# Mutations at the interface of a minibinder with a MazG domain protein

The target is the NTP pyrophosphohydrolase MazG putative catalytic core domain-containing protein from Caudoviricetes.

Target sequence: MDLNKFAKRAFSNALKRKKITDTSNLGVQGAEALKGLMSEVEEFHKANPCEPSEHLPQYSEEVEELADIAITAFTELYRRGVDIEKVLHEKMKFNEQRT

Starting minibinder sequence: MSREEEKLLEFLAYFFGEENAEEKAELMLDILKGVDLEDLFEQFREGLEEGDKEKMFEAFDEFVDRLREADAEQEESQ

The two are predicted to dock like this:
């Protein structure tokens, strides 16, 4: 799976659902990102690890909310114009070299 | 620093962290000129004093809405 292509899909959906706006102002982007991430973390906090998701019943409520957190993060990475596979690889390399 | 700017910095420091609040404020200042935020800051402070995180988050959600509207309005006037 191409993570940049997936993130573009997530970003387009977030715009369509009005979760974010098409803005170049970094302050507005930051506020929207924080609102989105906080909202998904709160849903994860409320999620029951033992209950099936209503919408994705092959997964738990908790797994669904973790997926939502990831989708929100990819939306924000795409909005910022980064090569997502590259930044994740470079960050993992850095983390693996920590002593 | 004005009293309004102090309230904005306190608000942003809670949500974005103390070390980032000034940078976030600087990114937003032009957009927020003339935007009334007093009722949001009152709601936030009441929530903080009561330990009511839902009330505090509702103030943040409304802040984001007003920030979006102000940003869009500024773009239209250019």
């Amino acid at each position: 799976m191409d993570l940049n292509k997936f993130a573009k899909r997530a970003f387009s959906n977030a715009l369509k659902r009005k979760k974010i706006t098409d803005t170049s102002n970094l302050g507005v982007q930051g506020a929207e990102a924080l609102k989105g991430l906080m909202s998904e973390v709160e849903e994860f906090h409320k999620a029951n690890p033992c209950e099936p998701s209503e919408h994705l019943p092959q997964y738990s409520e908790e797994v669904e909310e973790l997926a939502d957190i990831a989708i929100t993060a990819f939306t924000e990475l795409y909005r910022r114009g980064v090569d997502i596979e590259k930044v994740l690889h470079e960050k993992m390399k850095f983390n693996e070299q920590r002593t | 620093m004005s009293r309004e700017e102090e309230k904005l910095l306190e608000f942003l420091a809670y949500f974005f962290g103390e070390e980032n609040a000034e940078e976030k404020a600087e990114l937003m200042l032009d957009i927020l000129k003339g935007v009334d935020l007093e009722d949001l800051f009152e709601q936030f402070r009441e929530g903080l004093e009561e330990g009511d995180k839902e009330k505090m988050f509702e103030a943040f959600d409304e802040f984001v809405d007003r920030l979006r509207e102000a940003d869009a309005e500024q773009e239209e006037s250019q």

All structures and binding effects described here are computed predictions, and none has been measured.

## The binder's fourth helix and its neighbours

For binding to the target, the combination of F16M, F57L and R68E is predicted to be strongly detrimental. In the starting design, binder F16 lies against target G30, A31 and L34, and binder F57 against target M38. Binder R68 forms a salt bridge with target E32 and a hydrogen bond to the backbone of K19. The variant has no reliable binding pose. Losing the aromatic rings and placing a carboxylate beside target E32 could both contribute, but their effects cannot be separated. The starting design remains the incumbent, the best design so far and the basis for the next.

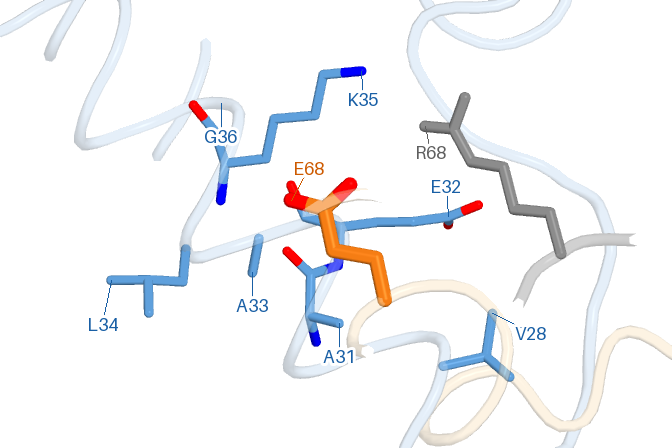
R68E overlaid on the earlier pose near target E32 and K35, with the old side chain in gray, the new one in orange and target residues in blue. Here and below, any dashes link polar atoms that lie close in one sampled model; the text follows the consensus of the predictions, so the two can differ.

There is reason to expect that D65A, L67I and R68N together make binding much weaker. In the incumbent, binder D65 pairs with target K35, binder L67 rests on target V28, and binder R68 pairs with target E32. Neither alanine nor asparagine can form a salt bridge, and the β-branched isoleucine may suit the helix less well than leucine. The model cannot place this variant with confidence, so these explanations remain conjecture, and the mutations are dropped.

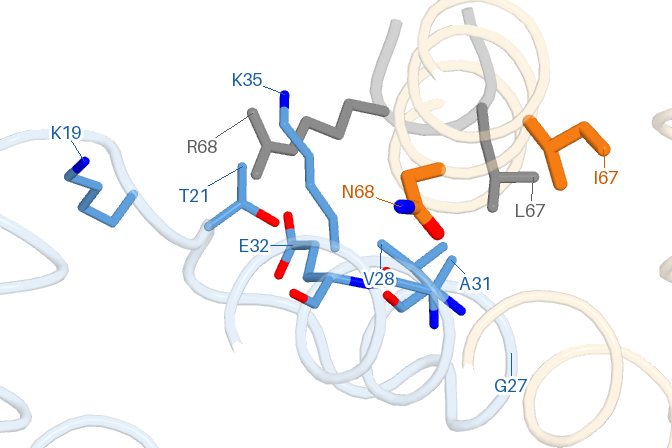
R68N and L67I overlaid on the earlier pose, with target K19, T21, V28, E32 and K35.

The design carrying M28L, D65E and D71A is predicted to associate with the target far less readily than the incumbent. Before mutation, binder M28 covers target G27, while binder D71 hydrogen-bonds to target T23 and touches V28. An alanine side chain cannot make that bond, and glutamate at 65 keeps the charge but changes its reach toward target K35. Again no dependable pose emerges, no single mutation can be blamed, and the incumbent stands.

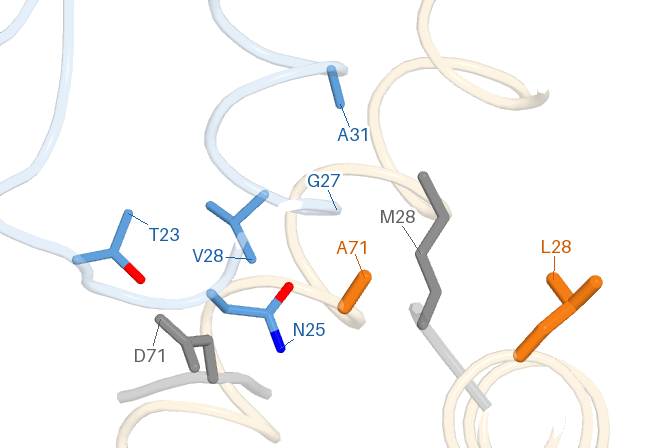
D71A and M28L overlaid on the earlier pose, with target T23, N25, G27 and V28.

D71N on its own is predicted to be beneficial for binding. Binder N71 keeps the hydrogen bond to target T23 and the contact with V28, so the contacts do not explain the gain. One possibility is that a neutral amide is easier to shield from water than a carboxylate when it lies against a valine. This design becomes the incumbent.

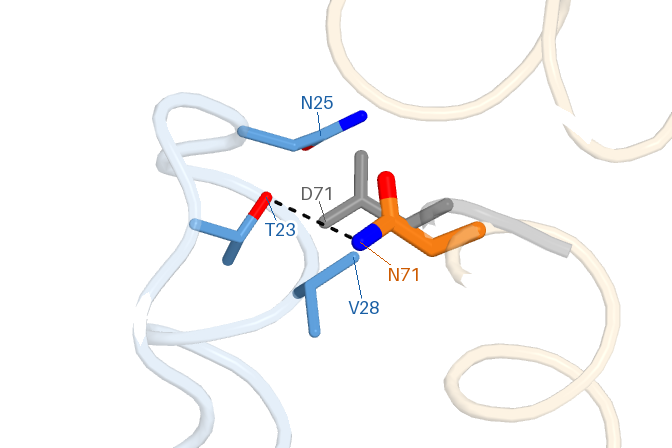
D71N with target T23, N25 and V28.

## The second helix and the surroundings of target K35

Adding F15L, L27M and E75R is expected to weaken binding greatly. Binder position 15 trades its contact with target M38 for one with L34. Binder M27 still lies on target L26 and G27, but the backbone hydrogen bond to N25 is gone. Binder R75 bonds to the backbone of target D22, whereas E75 bonded to T23, and the salt bridge to target K35 passes from binder D65 to D61. These shifts suggest a less favorable seating of the binder, with no one mutation identifiable as the cause. None is kept.

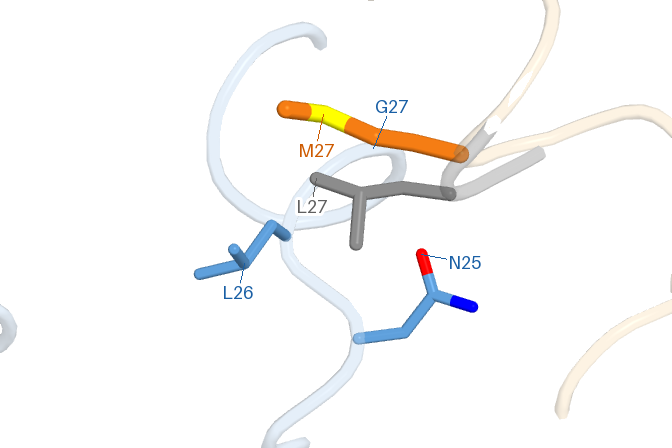
L27M with target N25, L26 and G27.

The D61S variant is predicted to associate about as readily as the incumbent. Binder D61 only grazes target K35, whereas the serine lies against it and forms a hydrogen bond. Binder F57 also gains contact with target S39, and binder K24 no longer sits near the like charge of target R80. In exchange, binder L27 loses its backbone bond to target N25, and binder F60 its contact with target M38. Gains and losses appear to cancel, and the incumbent is unchanged.

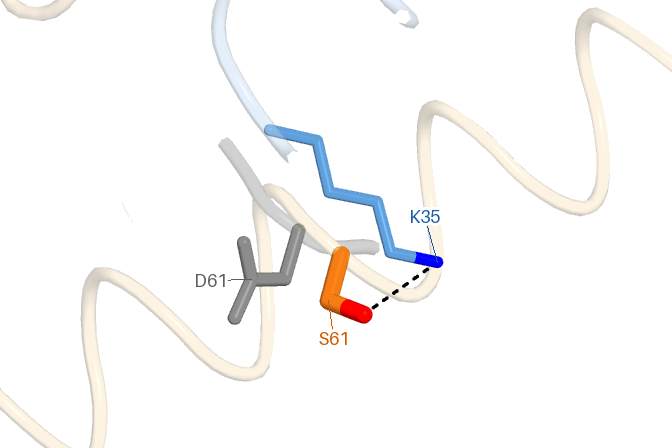
D61S with target K35.

Taken together, F16I, L67K and N71V are predicted to be highly detrimental, and the variant finds no convincing pose. The mutations remove the binder's ring from the target's G30, A31 and L34 patch, put a charge where leucine met target V28, and take away the amide that bonded to target T23. Each is a plausible liability, though none is isolated here. The design is set aside.

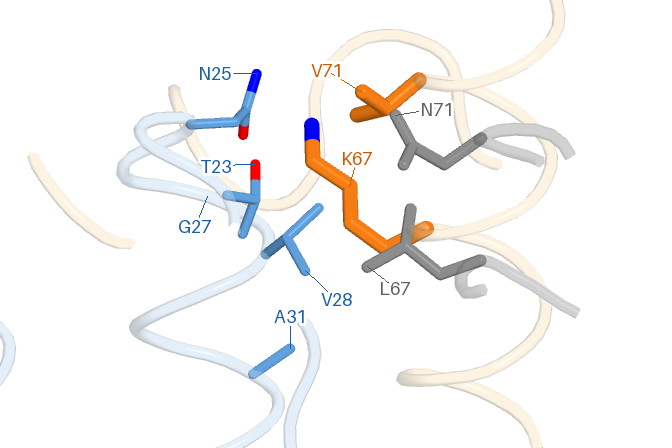
L67K and N71V with target T23, N25, G27, V28 and A31.

There is reason to expect much weaker binding from the combination of L27H, M28W and F60L. In the incumbent, binder L27 and M28 meet the start of the target helix around G27, and binder F60 spans target L34, K35 and M38. A glycine lets the binder approach closely, so the bulkier rings may not fit, while leucine at 60 offers less surface than phenylalanine. The resulting pose is too uncertain to test either idea, and the incumbent is retained.

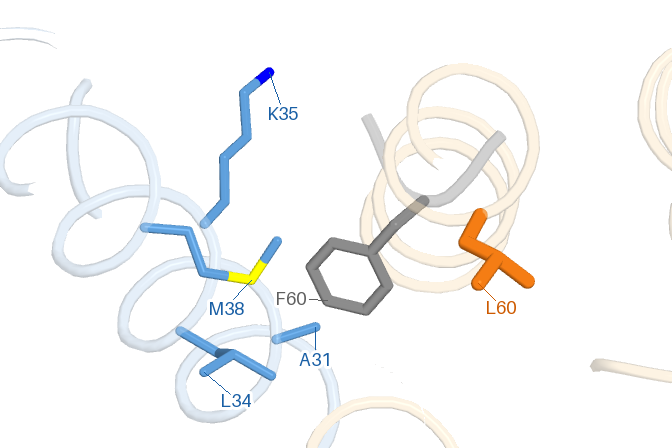
F60L overlaid on the earlier pose, with target A31, L34, K35 and M38.

The design combining L27Q, E54K and D61S is predicted to associate more readily than the incumbent, which it replaces. Binder Q27 preserves the leucine's contacts with target L26 and G27 and its backbone bond to N25, and adds a hydrogen bond to the backbone of G27. This is sensible chemistry, because the first turn of a helix exposes backbone groups that lack partners. Binder S61 again bonds to target K35, and binder I31 now touches target N25. Position 54 has no persistent target contact before or after. Since D61S alone was neutral, the gain probably involves L27Q or E54K. The new bond makes glutamine the more evident candidate, but a longer-range effect of the charge reversal cannot be excluded.

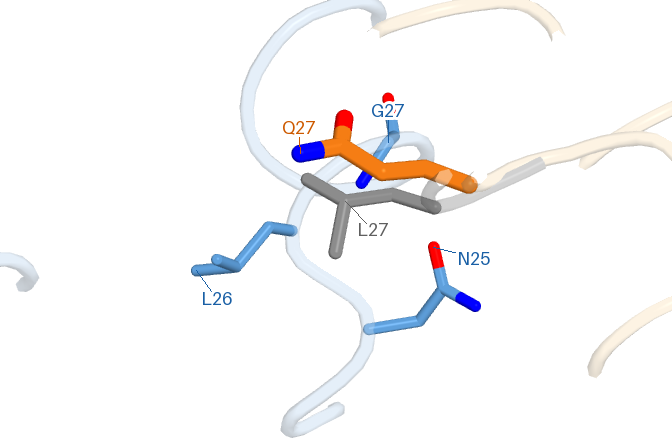
L27Q with target N25, L26 and G27.

## The two ends of the target helix

For binding to the target, F57L alone is predicted to be strongly detrimental. Binder F57 covers target M38 and S39, whereas leucine reaches only M38. The size of the effect suggests that the broad aromatic face matters here, and that hydrophobic character alone is insufficient. This mutation may therefore account for part of the loss in the earlier design that included it. F57 stays.

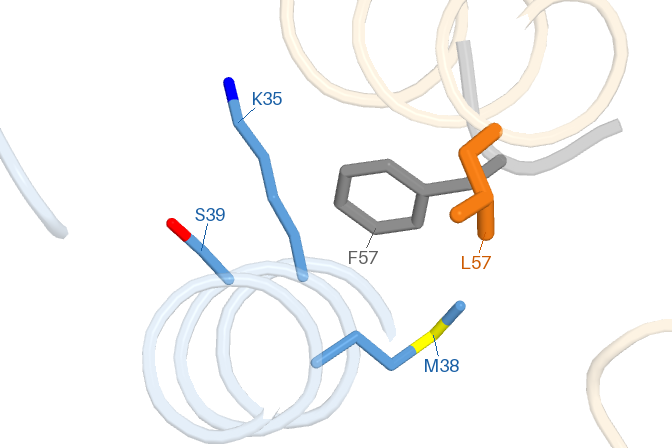
F57L with target K35, M38 and S39.

I31Y is expected to make binding much weaker. Binder I31 touches target N25, and the tyrosine keeps that contact while adding a hydrogen bond to it. Binder F57 also gains contact with target K35. These additions do not explain the decline, although the larger ring may disturb the binder's own packing. An extra hydrogen bond is evidently no guarantee of a better prediction, and the isoleucine is kept.

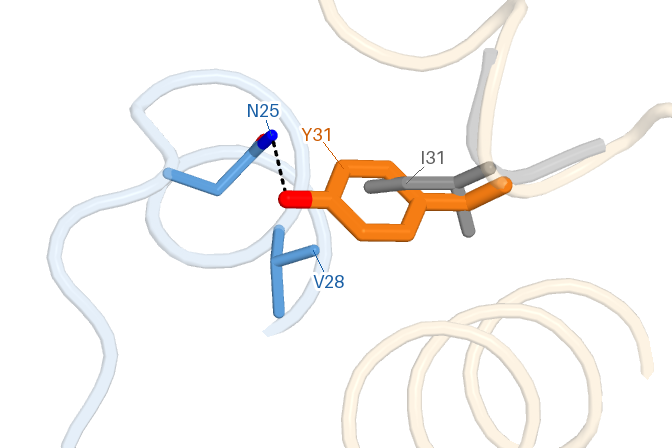
I31Y with target N25 and V28.

The A21T variant is predicted to associate far less readily than the incumbent. Neither alanine nor threonine at this position in the binder's second helix makes a lasting contact with the target, and the only interface change is that binder I31 loses touch with target N25. The effect is therefore probably indirect. Threonine is β-branched and less comfortable in a helix, so it may distort the scaffold that presents the contacting residues. A21 is retained.

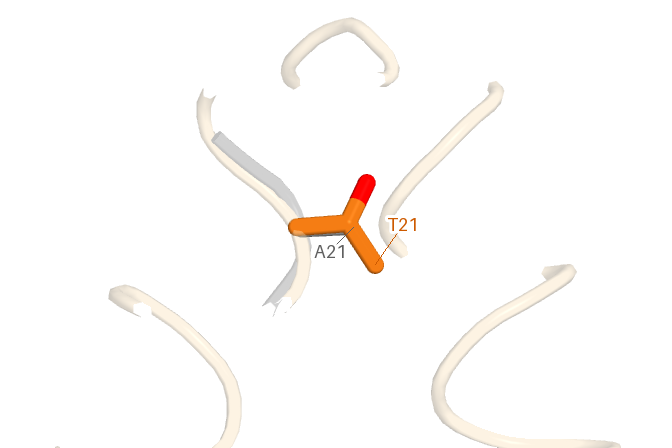
A21T, with no target residue near enough to be drawn.

## The fourth helix across the target's loop and helix

R68A is predicted to be beneficial for binding. In the incumbent, binder R68 forms a salt bridge with target E32 and bonds to the backbone of K18, but it also sits near the positive charge of target K35. Alanine gives up these interactions and only brushes target T21, V28 and E32. Binder S61 loses its hydrogen bond to target K35, and binder I31 its contact with target N25. Perhaps repulsion and the cost of immobilizing a long side chain outweighed the arginine's bonds, and alanine also favors the helix. The earlier R68E and R68N came with other mutations, so they neither confirm nor refute this reading. The R68A design becomes the incumbent.

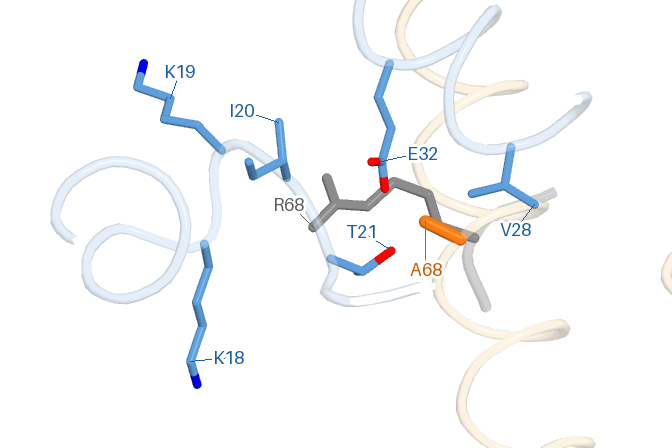
R68A with target K18, K19, T21, V28 and E32.

There is reason to expect that F11I, M28F and N71A together weaken binding severely. Binder F11 has no sustained target contact, but may support the fold. The other mutations put a rigid ring where binder M28 met target G27 and remove the hydrogen bond to target T23. No trustworthy pose is obtained, so their shares in the loss are unknown, and all are discarded.

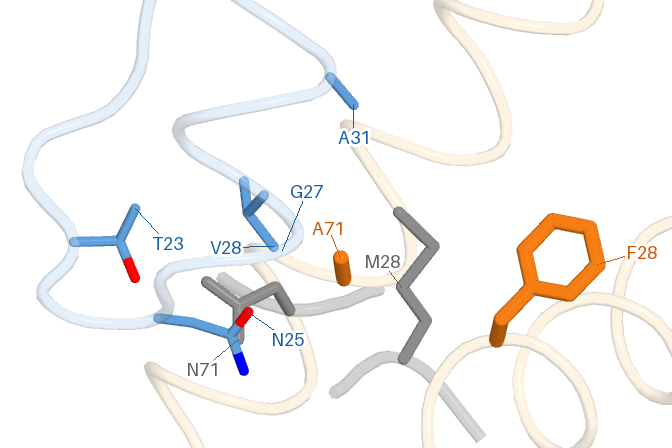
M28F and N71A overlaid on the earlier pose, with target T23, N25, G27 and V28.

The F60V variant is predicted to associate far less readily than the incumbent, and its position on the target is unresolved. Binder F60 lies across target L34 and K35. Valine is probably too short to fill that space and is a poorer helix former. A need for the large ring would also fit the earlier design containing F60L. The phenylalanine stays.

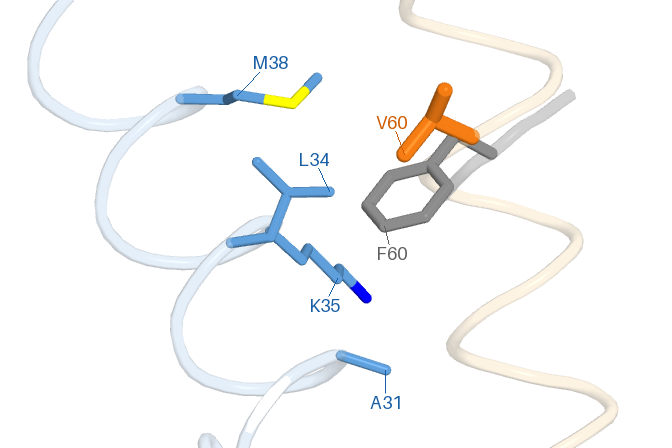
F60V with target A31, L34, K35 and M38.

For binding to the target, A72E is predicted to be neutral. Binder A72 has no regular target contact, and the longer glutamate reaches target T21 without forming a hydrogen bond or salt bridge. Such a peripheral contact seems to add little, and the mutation is not carried forward.

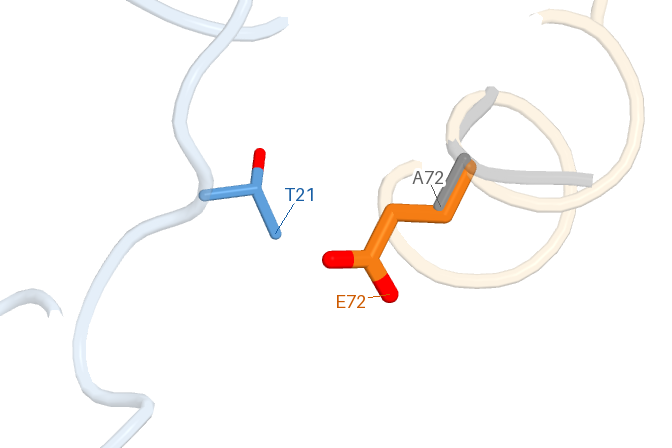
A72E with target T21.

## The resulting interface

The best design overall carries L27Q, E54K, D61S, R68A and D71N. It is predicted to bind far better than the starting design, and its interface is modelled with confidence.

Final sequence: MSREEEKLLEFLAYFFGEENAEEKAEQMLDILKGVDLEDLFEQFREGLEEGDKKKMFEAFSEFVDRLAEANAEQEESQ

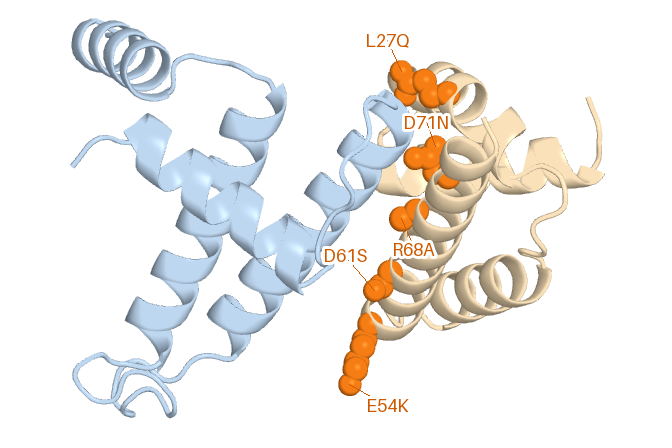
The whole final complex, with the target in pale blue, the binder in pale orange and the side chains that differ from the start as orange spheres.

The predictions favor a binder that covers the target helix from L26 to S39 with large nonpolar side chains. The evidence is clearest for phenylalanine at binder positions 57 and 60, over target M38 and S39 and over L34 and K35, respectively. Binder F15 on target M38, F16 on G30, A31 and L34, M28 on G27, and L67 on V28 also seem worth keeping, although they were changed only in combinations. Binder V64, which meets target A31, E32 and K35, was never varied.

Around this surface, the predictions favor neutral hydrogen-bonding groups: asparagine at binder position 71 for target T23 and, less certainly, glutamine at 27 for the backbone of target G27. Binder E75 also bonds to target T23, and binder D65 pairs with target K35, beside which position 61 accepts either serine or aspartate. At binder position 68, a small alanine is preferred to arginine despite the lost salt bridge. The changes to avoid are smaller side chains at binder positions 57 and 60, tyrosine at 31, and threonine at 21, even though that position does not touch the target.